# Reading a nanobody interface on an ACT domain, one substitution at a time

Target, ACT domain-containing protein from Paenibacillus: MRTHVLSILLERRPQALQRVTGLLSRGNVDVERWVLGMGDEKDEWQVVLAIRADNTGLNWLIQRLDRQLEVTTVTCCDWKDPEIREWVSRVTGLPCERED

Starting nanobody, numbered sequentially along the chain: QVKLEESGGGLVQAGGSLRLSCAASGRTFRGLDMGWFRQTPGKERELVAAIFSLTGGTHYADSVKGRFTISRDNAKSTVYLQMNSLKPEDTAVYYCAALDLRNFKLYWGPGTQVTVSS

In silico complex, binder last:
């Protein structure tokens, strides 16, 4: 079990949020934080999602999100870069370093 | 694909003020988190201040709280850092940075020198 941070871009439609939250409910993942805001376009939402999951749970979730018509992009944050790690921690409100 | 250009650096006496500016291009400015890092020789870059697009909030390093203010002007695609009550320990190269949370790419400006003399 590790902390993962995802960026999810989706159409700004209530059904899109419903599908994302439905997948989180089924995916056996522990949601620690999520931040919802406007994407680049006024018809787009962006979710920054922090979850705890093992590799199986993470891969299942990403695969299912990629299949949703309303989800345009799913990207997982690479924690290697310390500046990105610091910044993303401030966006999510989680500590800069997380251990299992 | 994001280009950042800083201005406003220079030499100032302790207790003085400077205002840094950073113009962004190449992507919709509203969708970028904007911030400032600084670096002194032999040390890692440290996040000084950030202003977040998704939450609308700000963050400041403890060493600058109450003295520095970050702001953004979406119409001008520009972020500002107002630096007041400057100290010699604020001397550093200041880098404008933009974080695109869609893909977690971090973009850097070329940096501007701020030197605070005693």
């Amino acid at each position: 079990m590790r902390t993962h941070v995802l960026s999810i871009l989706l159409e700004r439609r209530p059904q899109a949020l419903q599908r994302v939250t439905g997948l989180l409910s089924r995916g056996n993942v522990d949601v620690e934080r999520w931040v919802l805001g406007m994407g680049d376009e006024k018809d787009e939402w962006q979710v920054v999602l922090a979850i705890r999951a093992d590799n199986t749970g993470l891969n299942w979730l990403i695969q299912r999100l990629d299949r949703q018509l309303e989800v345009t992009t799913v990207t997982c944050c690479d924690w290697k870069d310390p500046e990105i790690r610091e910044w993303v921690s401030r966006v999510t409100g989680l500590p800069c370093e997380r251990e299992d | 694909q994001v280009k950042l250009e800083e201005s406003g650096g220079g030499l100032v006496q302790a207790g003085g003020s400077l205002r840094l500016s950073c113009a962004a291009s190449g992507r919709t400015f509203r969708g970028l988190d904007m911030g400032w890092f600084r670096q002194t020789p032999g040390k890692e870059r440290e996040l000084v201040a950030a202003i977040f697009s998704l939450t609308g909030g700000t963050h400041y390093a403890d060493s600058v709280k109450g003295r520095f203010t970050i702001s953004r002007d979406n119409a001008k695609s520009t972020v500002y850092l107002q630096m007041n009550s400057l100290k010699p320990e604020d001397t550093a190269v200041y880098y404008c940075a933009a974080l695109d949370l869609r893909n977690f790419k971090l973009y850097w400006g070329p940096g501007t020198q701020v030197t605070v003399s005693s």

The structures described here, and every verdict on binding, are computed predictions; none has been measured in the laboratory.

## Around Trp87 with CDR1, CDR2 and CDR3

Variant 1 carries F52Y and L101F. In the starting design, the first incumbent, binder Phe52 (CDR2) lies against target Trp87, Arg90 and Val91. Binder Leu101 (CDR3) touches Val48 and Val91, while its backbone hydrogen-bonds to Ser7 and Gln46. Is this variant a gain or a loss for binding?

Result: Seemingly a loss, by prediction, so the incumbent stays. Tyr52 keeps Trp87 and Val91 but not Arg90. Phe101 keeps its contacts and adds Val88. The contacts alone don't explain the drop; perhaps the larger ring fits less comfortably.

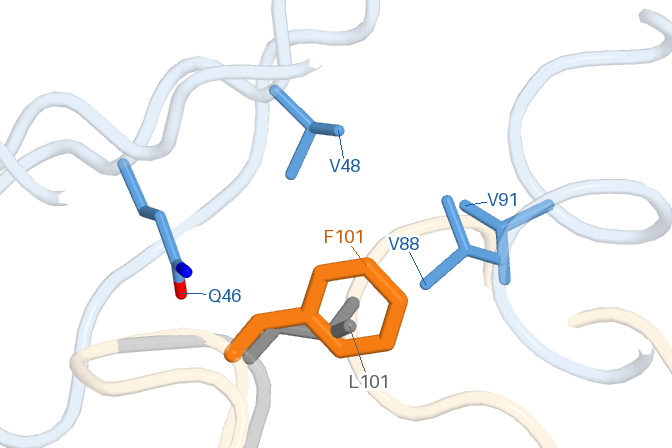
Close-up of L101F beside the target's Gln46, Val48, Val88 and Val91, with the old side chain gray, the new one orange and the target blue. Throughout, dashed lines are the polar contacts of just the one model drawn; some don't hold up in repeat predictions, and the text doesn't count them.

Variant 2 combines D33E, F52Y and L106N. Binder Asp33 (CDR1) touches target Trp87, Phe52 sits as before, and Leu106 (CDR3) rests on Glu83, Ile84 and Trp87. Could these substitutions weaken the interaction?

Result: Yes, and the predicted weakening is large; the incumbent is unchanged. Glu33 and Tyr52 both lose Trp87, though the Tyr52 side chain now hydrogen-bonds to the backbone of Arg90. Asn106 keeps only Ile84. A likely factor is the polar Asn in a largely greasy spot, but three changes arrive together.

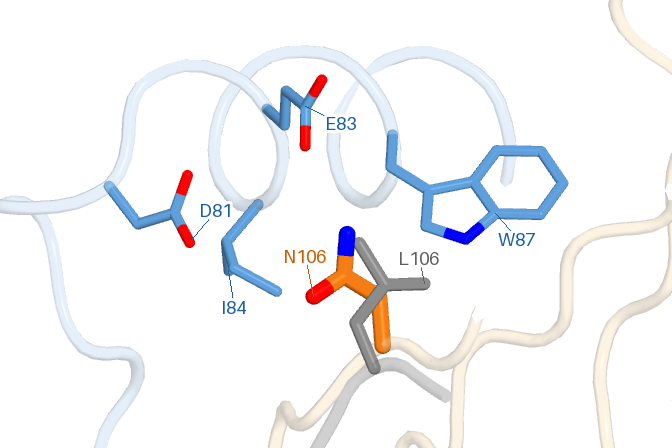
Close-up of L106N near the target's Asp81, Glu83, Ile84 and Trp87.

Variant 3 brings D33M, F104E and L106K. Asp33 and Leu106 hold the contacts just described. Binder Phe104 (CDR3) is surrounded by target Val5, Leu6, Ser7, Thr75, Cys76, Cys77 and Val88. Is this bad news for binding?

Result: Yes, binding is predicted to suffer badly, and nothing is carried forward. The model can't place the new side chains reliably, so no new contacts can be read. Putting a charged Glu where Phe104 was buried among mostly nonpolar neighbors is a plausible cause.

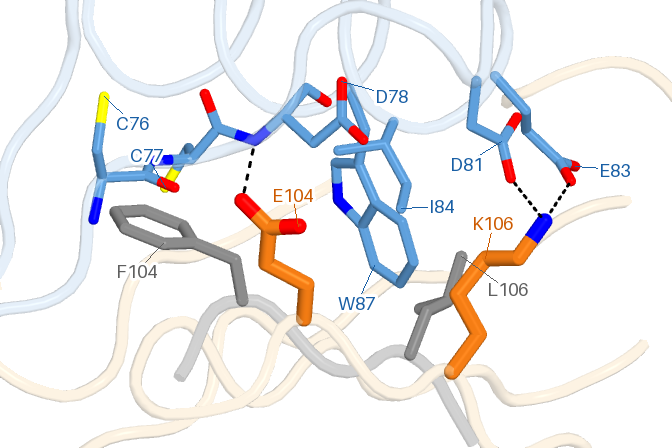
Close-up of F104E and L106K near the target's Cys76, Cys77, Asp78, Asp81, Glu83, Ile84 and Trp87.

## Asp40 and the strand surface

Variant 4 pairs R27L with L101R. In the incumbent, binder Arg27 (CDR1) forms a salt bridge with target Asp40, and Leu101 touches Val48 and Val91. Is it an upgrade over the incumbent?

Result: No, a steep downgrade is predicted, and the incumbent holds. Leu27 finds no lasting partner on the target. Arg101 keeps the backbone bonds to Ser7 and Gln46, and its side chain gains hydrogen bonds to Gln46 and the backbone of Met38, but Val48 and Val91 are lost. The inference is that new polar bonds don't repay the lost salt bridge and nonpolar contact.

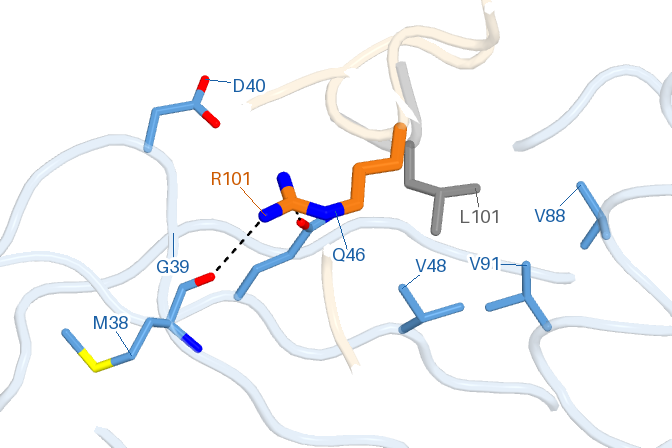
Close-up of L101R near the target's Met38, Gly39, Asp40, Gln46, Val48, Val88 and Val91.

Variant 5 joins L54E and L99I. Binder Leu54 (CDR2) nestles against target Val35, Gly37, Gln46 and Val48; binder Leu99 (CDR3) meets Trp87. Would you call this a gain or a loss?

Result: Seemingly a loss, and a large one in the prediction, so both residues stay as they were. The modelled pose is too uncertain to give new contacts. A negative charge at 54, facing mainly nonpolar residues, probably hurts; the share due to L99I is unknown.

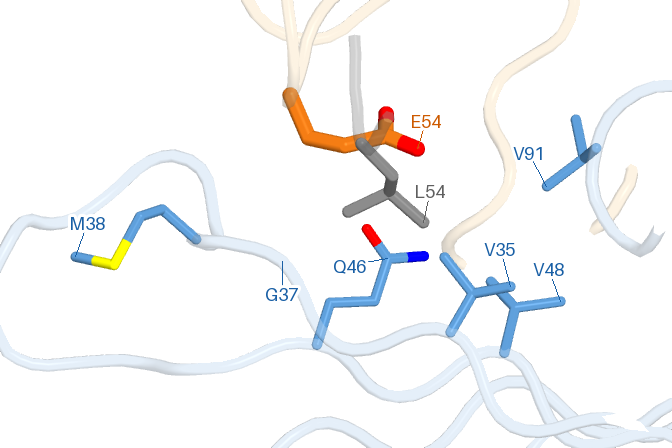
Close-up of L54E near the target's Val35, Gly37, Met38, Gln46, Val48 and Val91.

Variant 6 holds A98L and F104L. Binder Ala98 (CDR3) only grazes target Trp87, whereas Phe104 fills the Val5 to Cys77 surroundings described earlier. Could this pair weaken the interaction?

Result: Yes, it is expected to weaken it greatly, and the incumbent remains. Leu98 still only grazes Trp87. Leu104 keeps Val5, Ser7 and Cys77 but loses Leu6, Thr75, Cys76 and Val88. Binder Arg30 gains contacts around Asp40, while Asp33 loses Trp87. Leu is smaller than Phe and probably fills the site less completely.

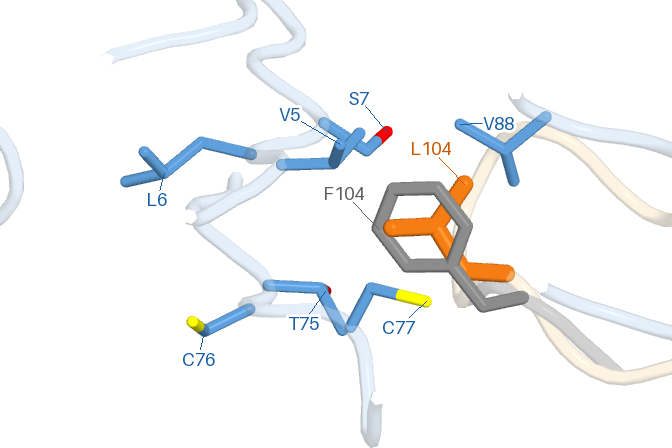
Close-up of F104L near the target's Val5, Leu6, Ser7, Thr75, Cys76, Cys77 and Val88.

## The helix face and its neighbors

Variant 7 introduces H59F and L99V. Binder His59 (CDR2) lies on target Arg90, and Leu99 on Trp87. Is this bad news for binding?

Result: No, good news: predicted binding rises, and both substitutions carry forward into a new incumbent. Phe59 still covers Arg90 and Val99 still meets Trp87. Binder Leu47 (framework) picks up Trp87 as Ala97 and Leu106 let go of it. The smaller Val may ease packing there, but the pair can't be split.

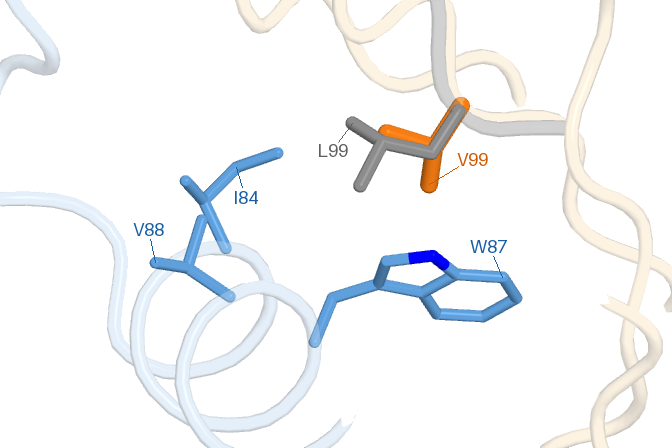
Close-up of L99V near the target's Ile84, Trp87 and Val88.

Variant 8 makes M34G, G35S and L54D. Binder Met34 and Gly35 (CDR1) lie at the fringe of target Trp87, with little contact; Leu54 holds its patch of Val35, Gly37, Gln46 and Val48. Is this an upgrade over the incumbent?

Result: No, a severe downgrade is predicted, and none of the three is kept. No dependable placement emerges for the new residues. As with Glu at this position, an acidic Asp54 is probably a poor match for mainly nonpolar surroundings, though the CDR1 changes may contribute.

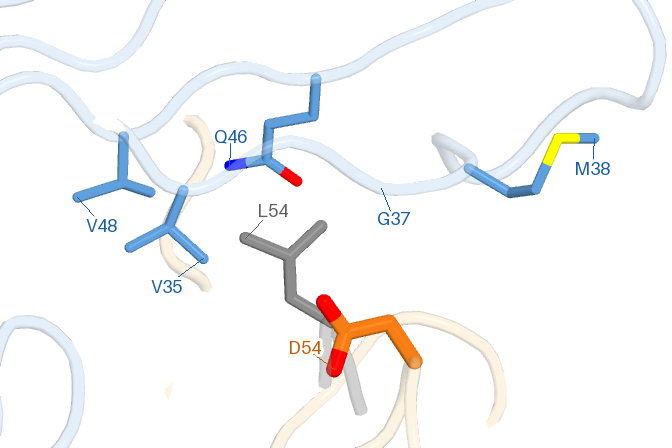
Close-up of L54D, with the variant laid onto the earlier design's pose, near the target's Val35, Gly37, Met38, Gln46 and Val48.

Variant 9 unites L101P and L106I. Leu101 touches target Val48 and Val91 beside its backbone bonds to Ser7 and Gln46; Leu106 now rests on Glu83 and Ile84. Gain or loss?

Result: Seemingly a heavy loss, as modelled, and the incumbent is kept. Pro101 retains both backbone bonds and touches Gln46, but gives up Val48 and Val91. Ile106 keeps Ile84 alone. The lost nonpolar contact at 101 may matter, yet this variant can't separate the two changes.

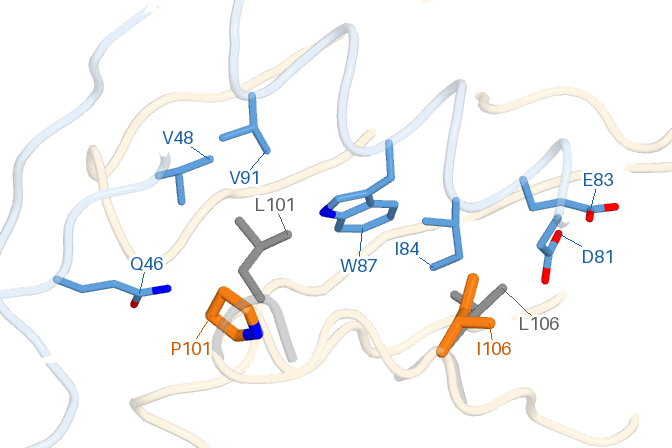
Close-up of L101P and L106I near the target's Gln46, Val48, Asp81, Glu83, Ile84, Trp87 and Val91.

Variant 10 tries L101R with L106V. The old residues are the same two, with the same partners: Val48, Val91, Ser7 and Gln46 for Leu101, Glu83 and Ile84 for Leu106. Could it weaken the interaction?

Result: Yes, much weaker binding is predicted, and the incumbent stands. The new side chains have no trustworthy position in the model. Arg101 is charged where Leu101 touched two valines, a reasonable suspect, while the effect of Val106 stays unresolved.

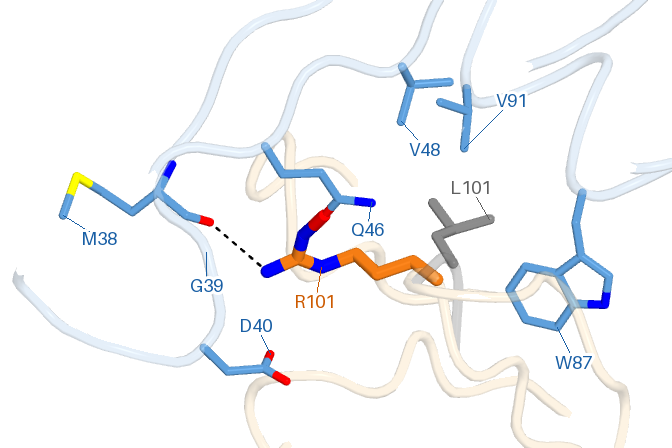
Close-up of L101R near the target's Met38, Gly39, Asp40, Gln46, Val48, Trp87 and Val91.

Variant 11 has D33E and L106I. In the incumbent, Asp33 touches target Trp87 and hydrogen-bonds to it; Leu106 rests on Glu83 and Ile84. Is this bad news for binding?

Result: No, good news again in the prediction: binding improves, and Glu33 and Ile106 join the incumbent. Yet the contact list shrinks. Glu33 touches Trp87 without the hydrogen bond, Ile106 keeps only Ile84, and Leu101 loses Val91. The contacts don't explain the gain. Both new residues do preserve the old character, acidic at 33 and aliphatic at 106.

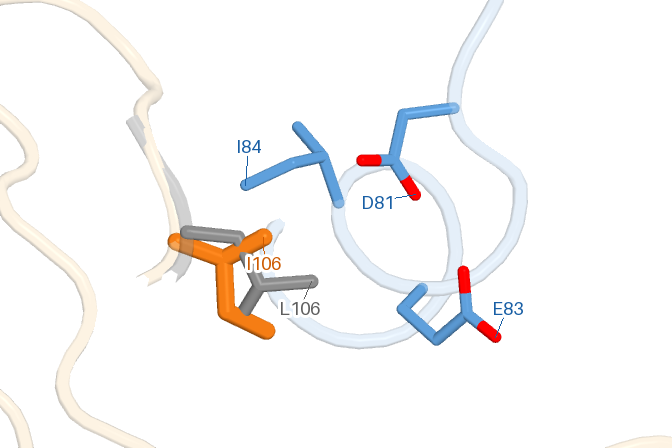
Close-up of L106I near the target's Asp81, Glu83 and Ile84.

## CDR2, with CDR1 and CDR3 alongside

Variant 12 swaps in F52I and L54M. Phe52 lies on target Trp87, Arg90 and Val91; Leu54 touches Val35, Gly37, Gln46, Val48 and Val91. Is it an upgrade over the incumbent?

Result: No, a sideways move: predicted binding is about the same, so Phe52 and Leu54 stay. Ile52 and Met54 reproduce every one of those contacts, and Leu101 regains Val91. Uncharged, nonpolar replacements probably suit these spots equally well.

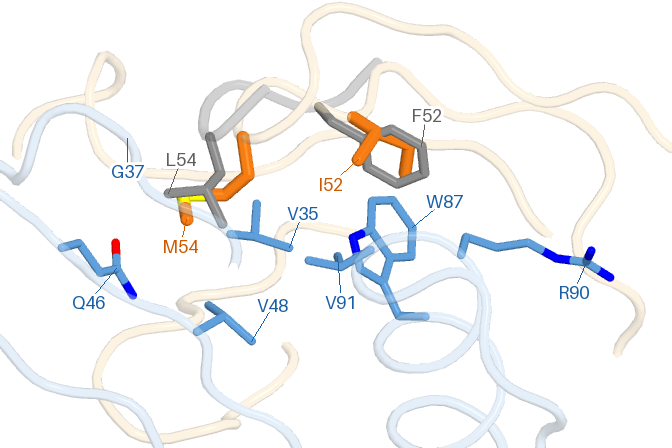
Close-up of L54M and F52I near the target's Val35, Gly37, Gln46, Val48, Trp87, Arg90 and Val91.

Variant 13 applies R27Y, E33M and I106N. Arg27 holds its salt bridge with target Asp40, Glu33 meets Trp87, and Ile106 meets Ile84. A gain or a loss?

Result: Seemingly a loss, predicted to be large; the incumbent is untouched. Tyr27 makes no stable contact with the target. Met33 gains Val88 and Val91 beside Trp87, but Phe52 slips off Trp87 and Arg90. Asn106 still reaches Ile84. Losing the charge pair with Asp40 is one likely cost among several.

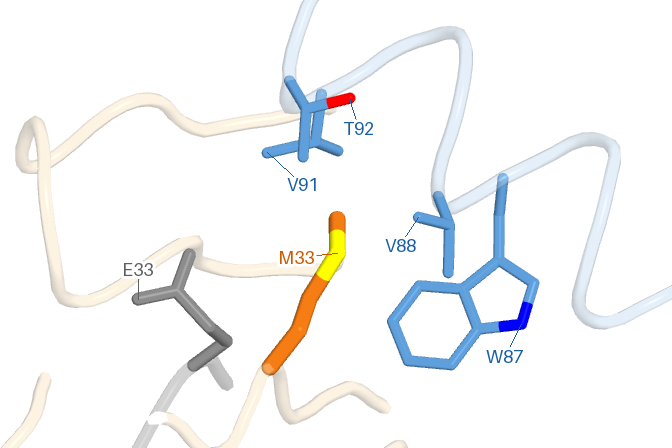
Close-up of E33M near the target's Trp87, Val88, Val91 and Thr92.

Variant 14 places L101W and I106F together. Leu101 now relies on its backbone bonds to target Ser7 and Gln46, and Ile106 on Ile84. Could the pair weaken the interaction?

Result: Yes, it is expected to weaken it strongly, and the incumbent persists. The model gives no firm arrangement for either ring. Two much bulkier side chains may be hard to accommodate here, but that is an inference from size alone.

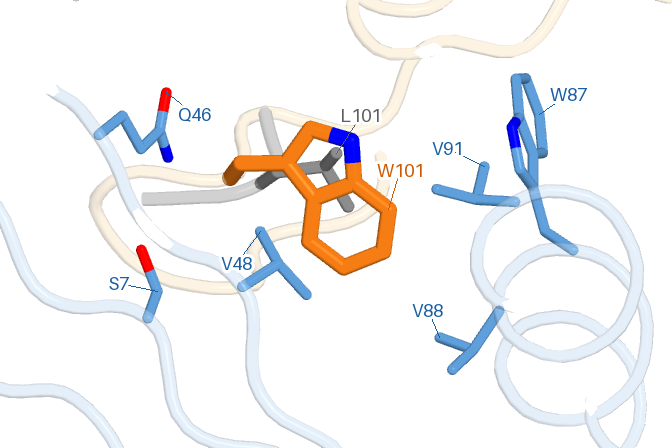
Close-up of L101W near the target's Ser7, Gln46, Val48, Trp87, Val88 and Val91.

Variant 15 reverts position 59 with F59H and adds N103T. Phe59 lies on target Arg90, and binder Asn103 (CDR3) makes only marginal contact with Thr75. Is this bad news for binding?

Result: No, it's neutral news: the prediction is roughly level, and the incumbent keeps Phe59 and Asn103. His59 still covers Arg90, and Thr103 is as marginal as Asn was. Both rings can lie against Arg90, which may be why little changes.

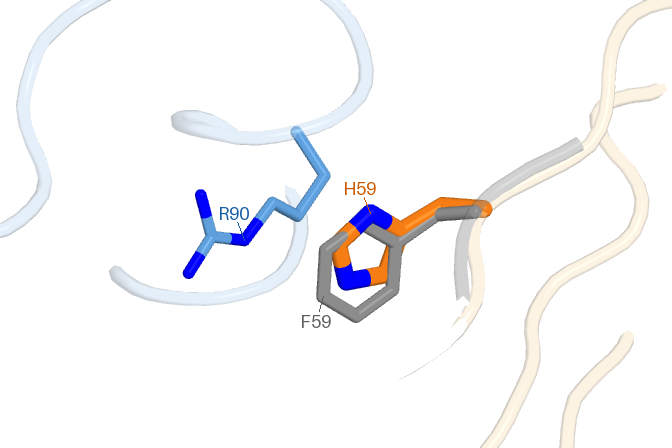
Close-up of F59H near the target's Arg90.

## The CDR3 core and its edges

Variant 16 combines R27H, L101A and F104I. At stake are the Arg27 salt bridge with target Asp40, the Leu101 backbone bonds to Ser7 and Gln46, and the broad Phe104 contact from Val5 to Val88. Is it an upgrade over the incumbent?

Result: No, a major downgrade is predicted, and the incumbent survives intact. The new contacts can't be read with confidence. Ala101 and Ile104 are both smaller than what they replace, so underfilled space is a fair guess, with the blame undivided.

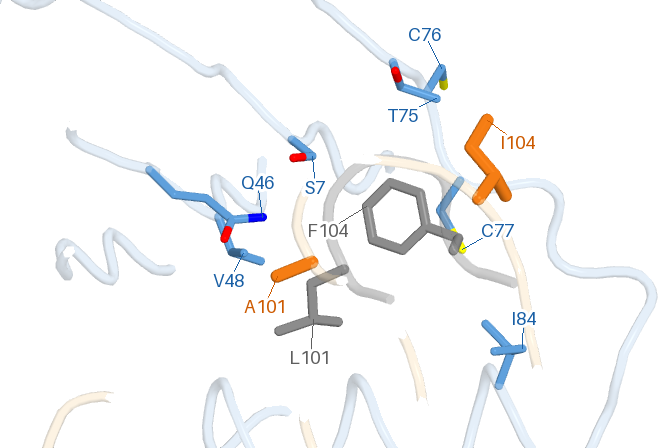
Close-up of F104I and L101A, with the variant laid onto the earlier design's pose, near the target's Ser7, Gln46, Val48, Thr75, Cys76, Cys77 and Ile84.

Variant 17 sets L101Y beside F104M. The old residues are the Leu101 backbone anchor on target Ser7 and Gln46, and Phe104 in its seven-residue surroundings. Gain or loss?

Result: Seemingly a loss, again large by prediction, and neither change is kept. Tyr101 hydrogen-bonds to Trp87 and touches Gln46 and Val48, but its backbone keeps only Ser7. Met104 retains just Ser7, Thr75 and Cys77. Arg102 gains a salt bridge with Glu44. The likeliest cost is the lost aromatic contact at 104.

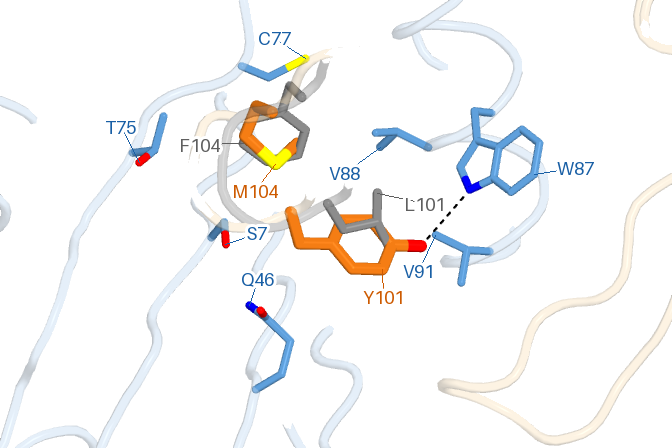
Close-up of F104M and L101Y near the target's Ser7, Gln46, Thr75, Cys77, Trp87, Val88 and Val91.

Variant 18 installs F52L, F59W and K105Y. Phe52 lies on target Trp87, Arg90 and Val91, Phe59 on Arg90, and binder Lys105 (CDR3) hardly meets Ile84. Could this trio weaken the interaction?

Result: Unlikely; it is predicted to strengthen it, and all three enter the incumbent. Leu52 keeps Trp87 and Arg90, Trp59 covers Arg90, and Tyr105 still hardly meets Ile84. Glu33 regains its hydrogen bond to Trp87, and Leu101 regains Val91. Trp59's larger aromatic surface may help against Arg90, but the gain belongs to the trio.

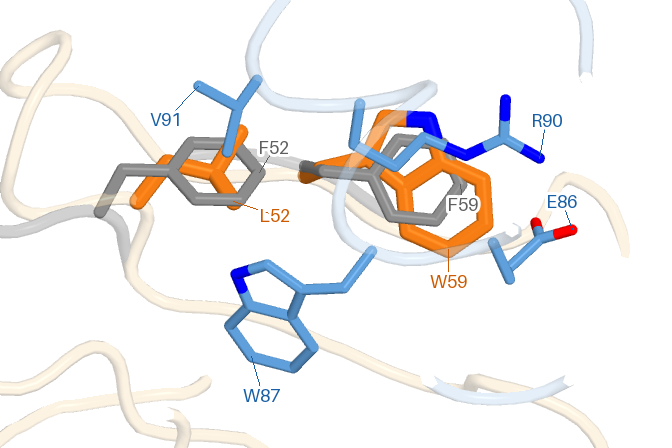
Close-up of F52L and F59W near the target's Glu86, Trp87, Arg90 and Val91.

Variant 19 tests V99A and R102S. Val99 meets target Trp87. Binder Arg102 (CDR3) touches Leu9 and Asp40, forms a salt bridge with Asp40, and hydrogen-bonds to Thr75 through its backbone. Is this bad news for binding?

Result: Yes, predicted binding suffers greatly, and the incumbent stays. Ala99 still reaches Trp87, and Ser102 keeps Leu9 and the backbone bond, but the contact with Asp40 disappears. Glu33 and Leu101 each lose a hydrogen bond as well. Losing the positive charge opposite Asp40 is the clearest likely reason.

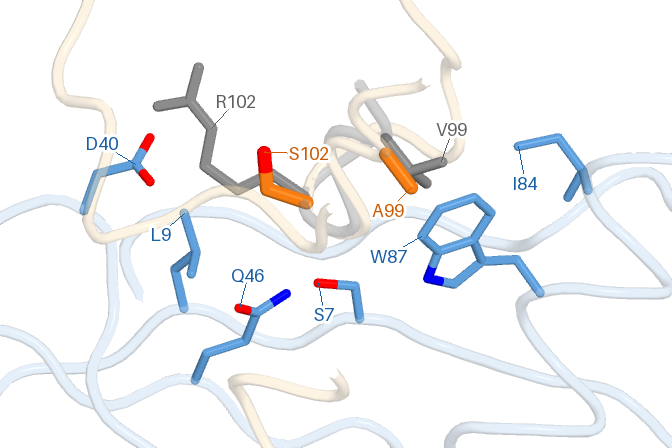
Close-up of R102S and V99A near the target's Ser7, Leu9, Asp40, Gln46, Ile84 and Trp87.

The best design overall is therefore the incumbent from variant 18, carrying D33E, F52L, H59W, L99V, K105Y and L106I. It is predicted to bind far better than the start: QVKLEESGGGLVQAGGSLRLSCAASGRTFRGLEMGWFRQTPGKERELVAAILSLTGGTWYADSVKGRFTISRDNAKSTVYLQMNSLKPEDTAVYYCAAVDLRNFYIYWGPGTQVTVSS

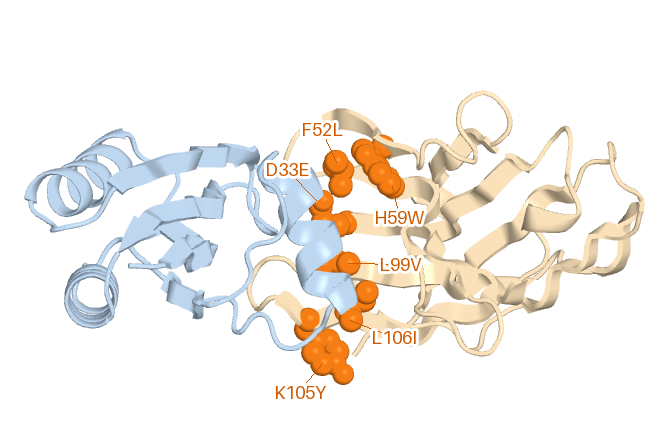
The whole final complex, target pale blue and binder pale orange, with the side chains that differ from the start as orange spheres.

## What this target wants from a binder

The predictions favor a large aromatic at binder position 104, set among target Val5, Leu6, Ser7, Thr75, Cys76, Cys77 and Val88. Glu, Leu, Ile and Met all appear there in much weaker variants, though never alone. Position 101 favors Leu, with its backbone bonded to Ser7 and Gln46. Every replacement tried there sits in a losing combination, even when those bonds survive.

At position 54, an uncharged, nonpolar side chain suits Val35, Gly37 and Val48: Leu and Met serve, while the acids appear only in steep losses. Asp40 favors a positive partner, most clearly Arg102. Arg27 is less certain, since its contact with Asp40 is absent from the final model.

Around Trp87, the predictions favor an acid at 33, compact Val at 99, and Leu at 52, where Phe and Ile also look workable but Tyr appears only in losses. Trp at 59 covers Arg90, with Phe and His as tolerable alternatives. Position 106 favors Leu or Ile against Ile84; Asn and Lys there occur only in much weaker variants.

What to avoid, then, is charge in the nonpolar patches, loss of the Arg102 partnership with Asp40, and shrinking Phe104. Because substitutions were always tested in groups, each lesson is a lead to test one change at a time.